What a small binder needs to hold a histidine phosphotransfer domain

The target is an HPt domain-containing protein from Pseudoduganella. Domains of this family carry a histidine that accepts and passes on phosphate in bacterial signalling.

Target sequence: MAYQHIDPSQLLATVGGDAAGYRDLARIYLATTPPLHVQLQQALAGGDCVLAARLCHTLKTSVMLVGATELGEMLRALERFAQQGEQAVLPLACKEVARLFALVEEEVRHSASD

The binder is a 65-residue minibinder.

Starting design: SQKEALEDLFPELEELFRRKKRNGLAEPPKPAAYTLAKNAYELLREIDPEAADRHFREFEREVNA

The predicted pose of the binder on its target:
Amino acid sequence: MAYQHIDPSQLLATVGGDAAGYRDLARIYLATTPPLHVQLQQALAGGDCVLAARLCHTLKTSVMLVGATELGEMLRALERFAQQGEQAVLPLACKEVARLFALVEEEVRHSASD
Amino acid sequence: SQKEALEDLFPELEELFRRKKRNGLAEPPKPAAYTLAKNAYELLREIDPEAADRHFREFEREVNA
């Protein structure tokens, strides 16, 4: 299957092509990034820009691990908006980030399925 | 529990790192393991910051040994 939002080859390379190792790392990605994304959305809704920026930084690294470059760039932009207090742009950016997170999550789940 | 599930991720990541090193992978997956351990740390610190610090320090020690 061709992936639209991730690149599984990046994480697969870190385990030397070991499919079981890939599935183990992908499972931990899937166990941790959705709850972190929920915390990010809550921080943005509550106006906690310091926490939002920290969570963006953490999530950016995680999504780049699965090759989700578009989402990674959006998290970088959202981090900058939060650091600058640009609250007017945050609702639209949050909506687009949430859309991409859902698509990335589905593709990571599919890539780890047998 | 959610706390126990998060705590268990650290030794799991340590074992994944050690298994690849033992099996002759020239570069064990340290950046991937570190990234995912930081995810677990960020989640656990909201529940029990002392446990989060303890587990992450132990993880760091094991992968740098």

Two of its helices lie against the target. On helix 1, L9, E12 and L13 packed on the target's I28, and L16 on its D24. Charged pairs surrounded them: E12 with target R27, R19 with D24, and K20 with D18. On helix 2, L25 and P29 met target V15 and T14, while A32, T35 and L36 covered a patch that included L65. Further along, N39, E42 and L43 reached T32, R54 and P35. Helix 3 made no steady contact. No design described here was made or tested in a laboratory; the structures and the effects on binding are all computed predictions.

Round 1 combined L9Q and L43H. L9 had packed on target I28, and L43 on T32, P35 and L36. Predicted binding was greatly reduced, and the parent was kept. The model gave no dependable placement for the pair, so new contacts cannot be described. Both substitutions put polar groups where greasy side chains had been, a likely reason for the loss.

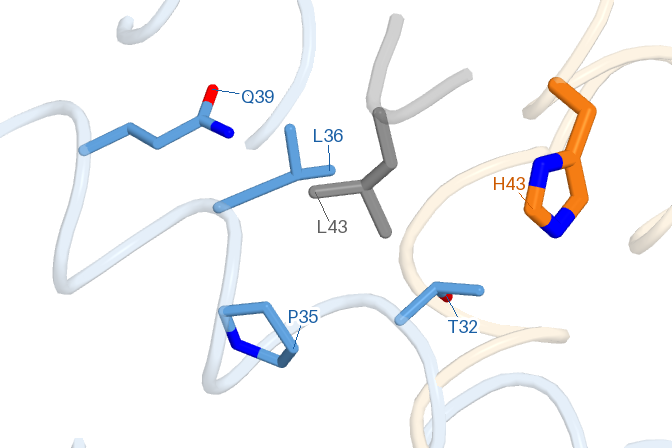
L43H laid onto the earlier design's pose, near target T32, P35, L36 and Q39; the old side chain is gray, the new one orange and the target's residues blue. Only one of the repeated predictions is pictured each time, with dashes for its possible hydrogen bonds; only those that persist from model to model count as bonds in the text.

Round 2 brought L13I, P29I and N39F. L13 had packed on target I28 and P29 on T14; N39 had hydrogen-bonded to T32 and S62. The trio was predicted to destabilize the complex severely, so the parent stood. I13 still met I28, I29 moved to L25, and F39 packed widely, from T32 to L59, but without the hydrogen bonds. L9 and E12 also lost their packing on I28. The lost polar pairing may have mattered, though the three changes cannot be separated.

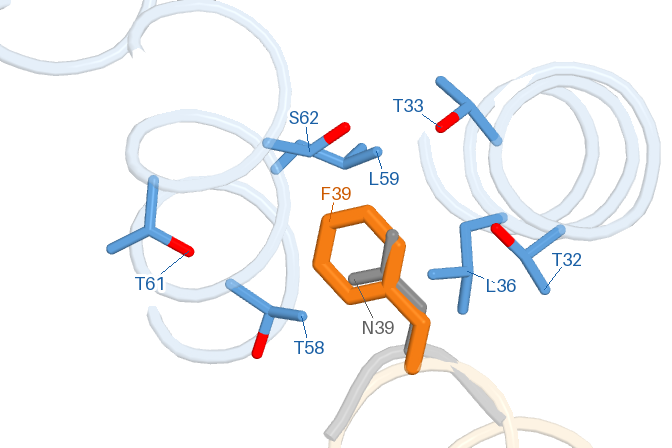
N39F beside target T32, T33, L36, T58, L59, T61 and S62.

Round 3 paired L13A with N39Q, again at the I28 contact and the T32/S62 hydrogen bonds. Predicted affinity was far lower, and the parent remained. Q39 kept both hydrogen bonds and added one to target T33, but A13 hardly reached I28, and K20 lost its salt bridge with D18. Alanine's small side chain probably left I28 poorly covered.

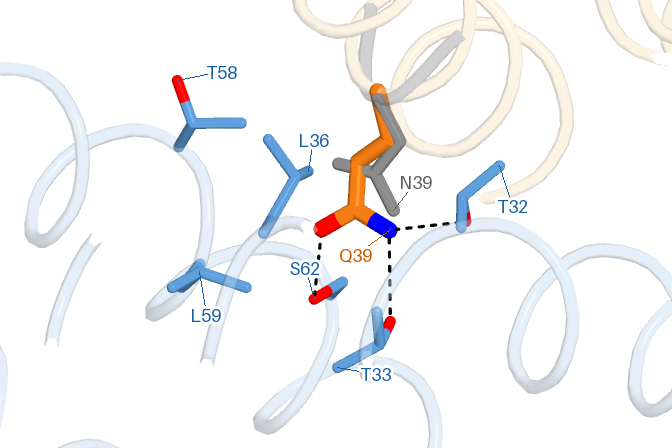
N39Q beside target T32, T33, L36, T58, L59 and S62.

Round 4 joined L36T and E46T. L36 had filled a greasy patch formed by target L25, I28, Y29 and L65; E46 had only slight contact with Q39 and R54. The pair was predicted to diminish binding greatly, and it was not carried forward. No reliable pose emerged. Threonine is smaller and more polar than leucine, which suits such a patch less well.

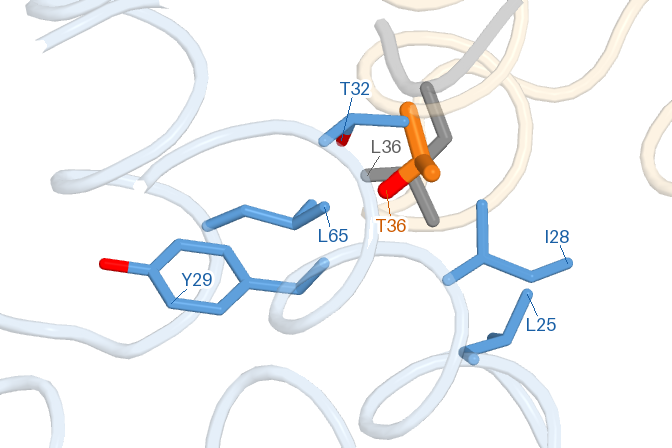
L36T laid onto the earlier design's pose, near target L25, I28, Y29, T32 and L65.

Round 5 tried L25W and T35L. L25 had packed on target V15, and T35 on T61, S62 and L65. A large drop in predicted binding followed, leaving the parent in place. W25 gained contact with G16, but L35 kept only T61, and K20 lost its bond with D18. The added bulk may have shifted the helices, though which substitution did more is unclear.

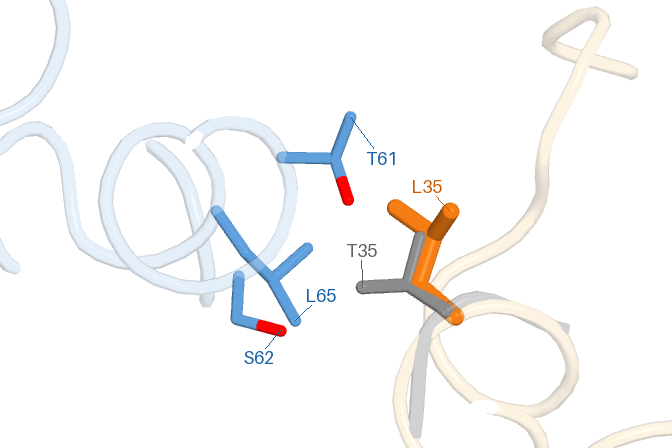
T35L beside target T61, S62 and L65.

Round 6 made L9F and L36V together, at the I28 contact and the L25/I28/Y29/L65 patch. The complex was predicted to be strongly destabilized, and the parent was retained. The variant had no trustworthy pose. All the side chains involved are greasy, so size is the likelier issue: phenylalanine is bulkier than leucine, and valine is smaller.

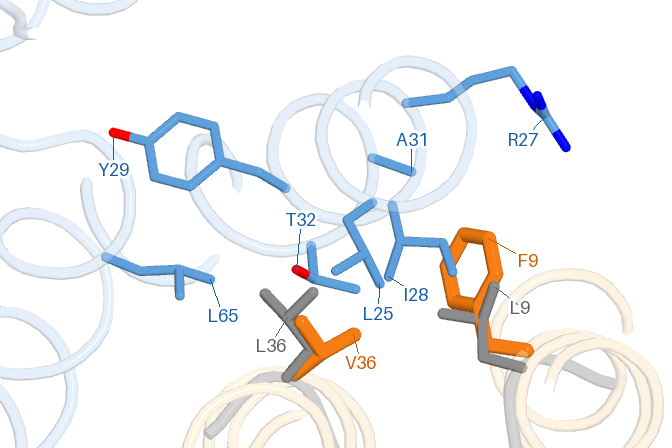
L36V and L9F near target L25, R27, I28, Y29, A31, T32 and L65.

Round 7 combined L9I and E12Q. Both old residues had packed on target I28, and E12 had also formed a salt bridge with R27. Predicted binding was unchanged, so the parent was not replaced. I9 still packed on I28, whereas Q12 only grazed it and, being uncharged, gave up the salt bridge. That bridge therefore seems to add little in the model, unless I9 made up for it.

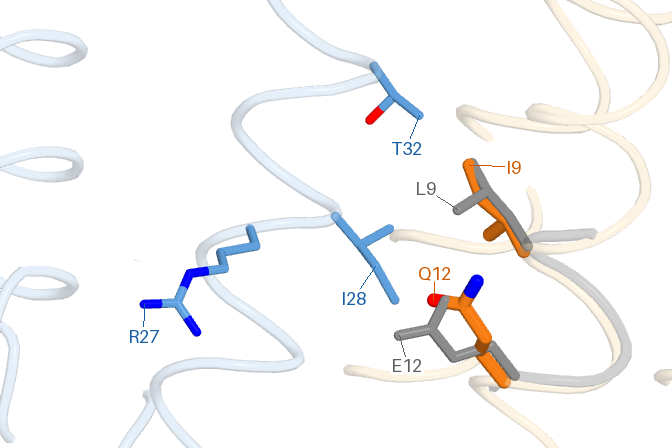
L9I and E12Q near target R27, I28 and T32.

Round 8 carried L16D, L25F and N39L. The parent's residues had packed on target D24, packed on V15, and hydrogen-bonded to T32 and S62, respectively. Predicted affinity fell steeply, and the parent was kept. No contacts could be assigned with confidence. D16 would set a negative charge near the target's negative D24, one plausible source of trouble among three.

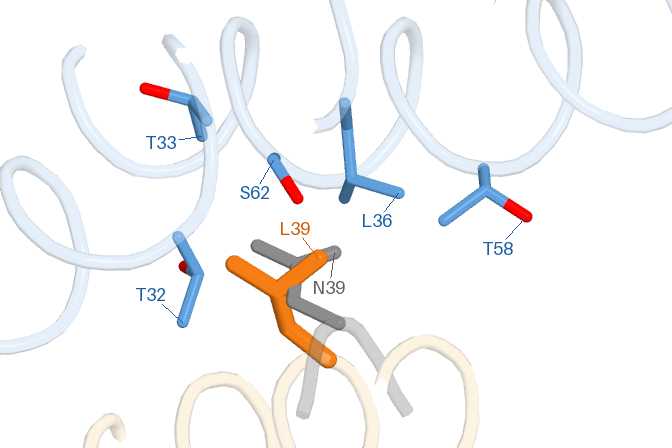
N39L laid onto the earlier design's pose, near target T32, T33, L36, T58 and S62.

Round 9 introduced L16A, A32S and L43Y. L16 had packed on target D24, A32 on L65, and L43 on T32, P35 and L36. Together they were predicted to weaken binding greatly, and the parent stayed. With no dependable pose, the contacts do not show which change was responsible.

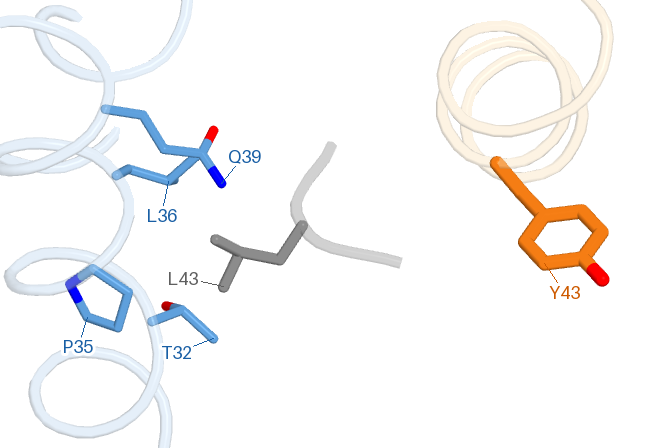
L43Y laid onto the earlier design's pose, near target T32, P35, L36 and Q39.

Round 10 made E27L and A32L. E27 had hardly touched target T14, and A32 had packed on L65. Predicted binding was much reduced, so the parent went on unaltered. L32 reached both T14 and L65, while L27 had no steady contact. More greasy contact thus did not help; the larger side chain may have crowded a close-fitting spot.

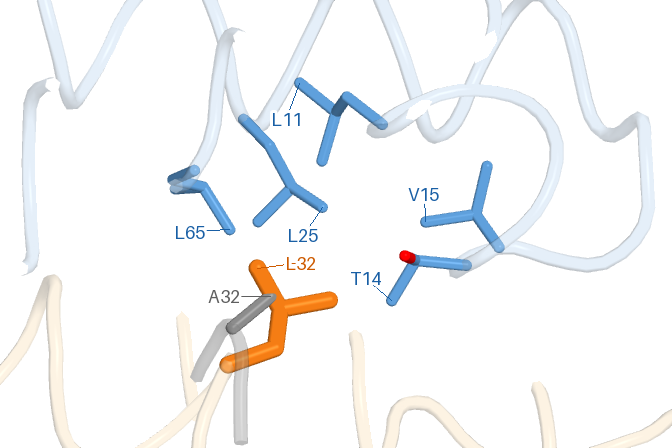
A32L beside target L11, T14, V15, L25 and L65.

Round 11 paired K20Y with E62T. K20 had packed on target V15 and D18 and formed a salt bridge with D18; E62, on helix 3, had touched nothing steadily. The pair was predicted to boost binding, and this design became the new parent. Y20 kept the packing on V15 and D18 and replaced the salt bridge with a hydrogen bond to D18. Tyrosine's ring and hydroxyl suit a site that is part greasy, part polar. T62 still made no steady contact, but its share was not tested separately.

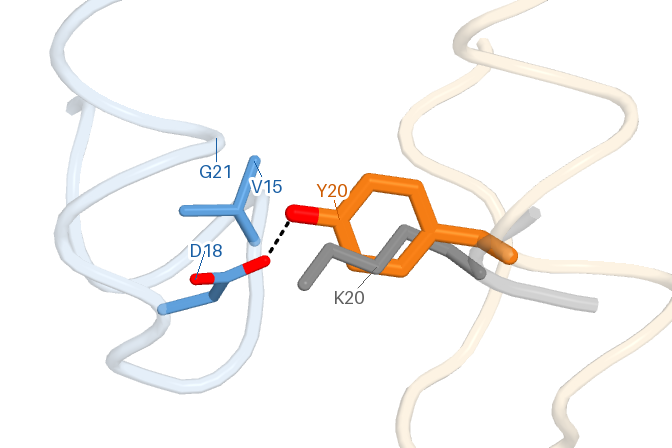
K20Y beside target V15, D18 and G21.

Round 12, starting from the Y20 parent, tried Y34R and T35V. Y34 had no steady contact, and T35 packed on target T61, S62 and L65. Predicted affinity was unchanged, and the parent remained. V35 kept all three contacts, as its similar size would allow, and R34 stayed free of the target.

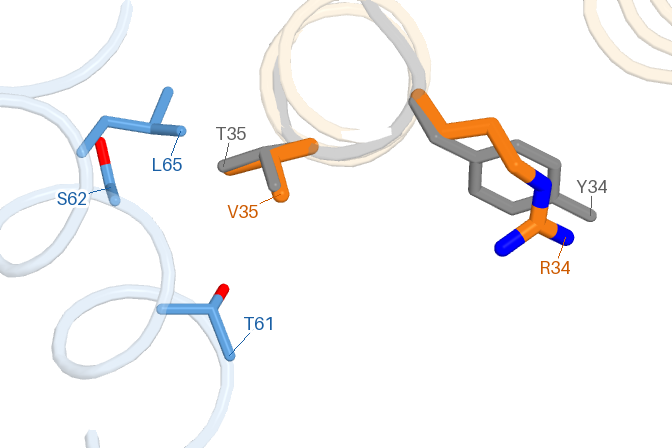
T35V and Y34R near target T61, S62 and L65.

Round 13 combined L16I and E42D. L16 packed on target D24 and L25, and E42 formed a salt bridge with R54. The complex was predicted to be neither stabilized nor destabilized, so the parent was kept. I16 held the same contacts; D42 kept the salt bridge and gained a hydrogen bond to T58. Both substitutions preserved the chemical character of the residue replaced.

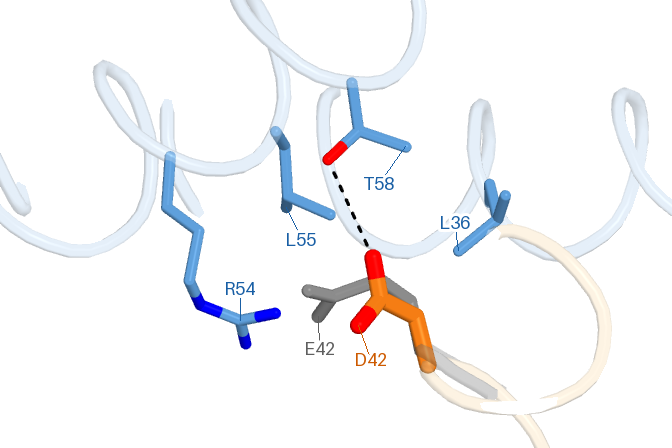
E42D beside target L36, R54, L55 and T58.

Round 14 made L13F and Y20G. L13 packed on target I28; Y20 packed on V15 and D18 and hydrogen-bonded to D18. Predicted binding dropped sharply, and the parent was retained. F13 still met I28, but L9 and E12 no longer did, and G20 had no steady contact. Glycine, lacking a side chain, could not replace what tyrosine supplied.

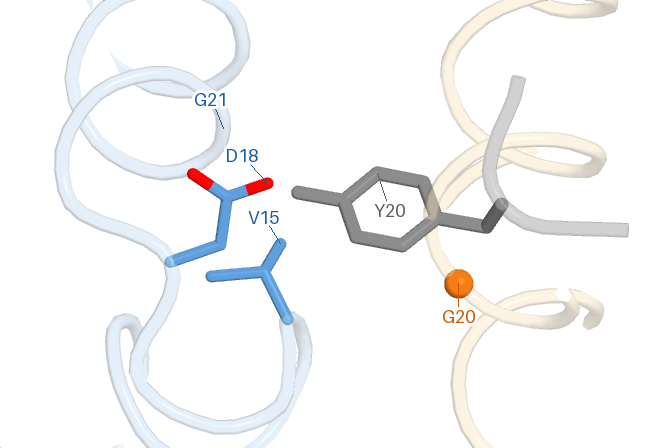
Y20G beside target V15, D18 and G21.

Round 15 joined Y20I to E42D, at the V15/D18 site and the R54 salt bridge. The result was predicted to be far less stable, and the parent stood. I20 kept V15 but lost D18, and D42 made only slight contacts. Since E42D had been tolerated in round 13, the loss of tyrosine's polar group is the likelier cause.

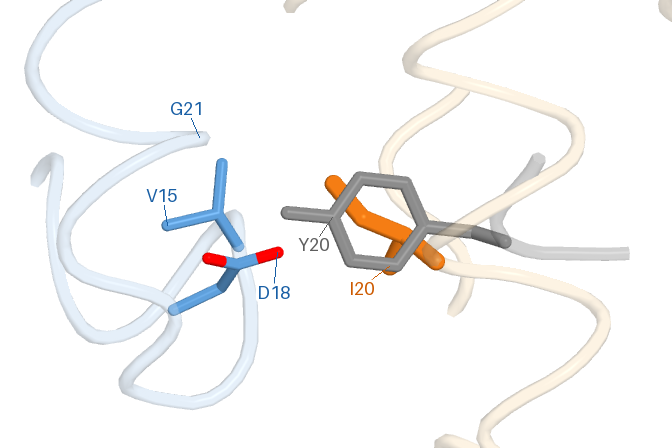
Y20I beside target V15, D18 and G21.

Round 16 brought L36V, E42S and L43F. L36 filled the patch around target I28, E42 paired with R54, and L43 packed on T32, P35 and L36. Predicted affinity was much lower, and the parent was unchanged. No pose could be trusted. S42 has no charge to offer R54, but any of the three could have contributed.

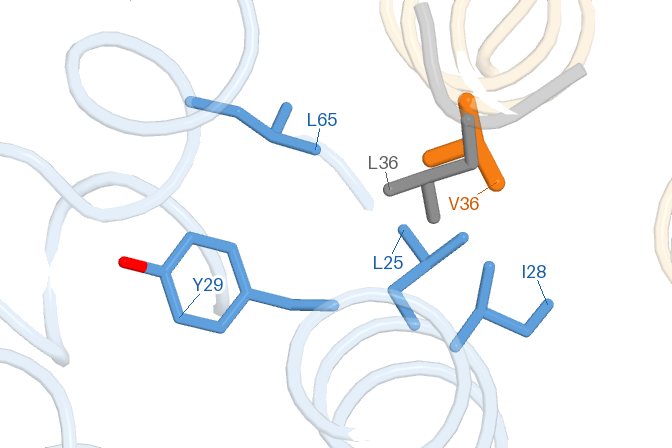
L36V beside target L25, I28, Y29 and L65.

Round 17 combined P29I, N39Q and E46Q. P29 packed on target T14 and V15; N39 hydrogen-bonded to T32 and S62; E46 barely met Q39 and R54. The trio was predicted to stabilize the complex, and it replaced the parent. I29 packed on L25, Q39 hydrogen-bonded to T32, T33 and S62, and Q46 hydrogen-bonded to the target's Q39. Longer reach at position 39 may have helped, but the gain belongs to the three together.

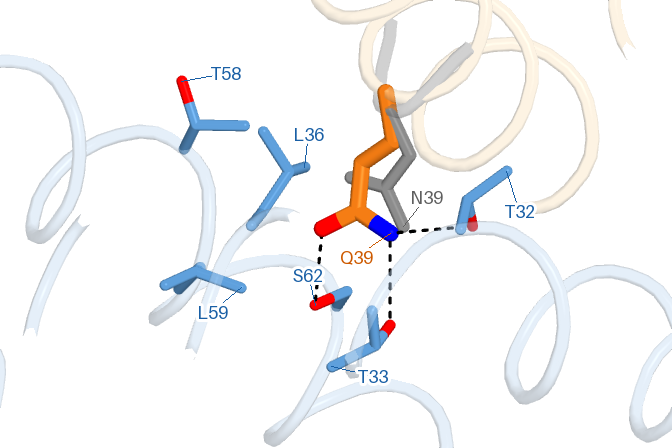
N39Q beside target T32, T33, L36, T58, L59 and S62.

The round 17 design was the best overall, with predicted binding far better than the start's. It differs by K20Y, P29I, N39Q, E46Q and E62T.

Final design: SQKEALEDLFPELEELFRRYKRNGLAEPIKPAAYTLAKQAYELLRQIDPEAADRHFREFERTVNA

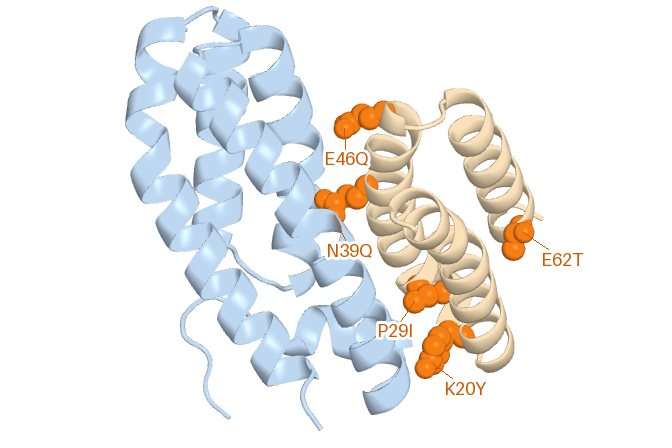
The whole final complex, with the target pale blue, the binder pale orange and the side chains that differ from the start shown as orange spheres.

For this target, the predictions favor a greasy face on the binder's first two helices, edged with polar groups. Leucine is the safest choice at 36, against target L25, I28, Y29 and L65; every set containing threonine or valine there fared far worse. Leucine also looks best at 13 and 43, although its replacements were always tested in company. Positions 9 and 16 accepted isoleucine, while sets with glutamine or phenylalanine at 9, or aspartate or alanine at 16, did badly. Position 32 seems to want a small residue: alanine served, and sets with serine or leucine did not.

Position 20 favors tyrosine, which can pack on V15 and bond to D18. At 39, a polar side chain that reaches T32 and S62 is preferred, with glutamine part of the best set and greasy replacements found only in poor ones. Position 35 tolerated valine, but the set with leucine fared badly. An acid at 42 suits target R54, and aspartate was accepted in one of its two trials. What to avoid, then, is shrinking the greasy contacts, crowding the tight ones, or giving up the polar partners of D18, T32 and S62.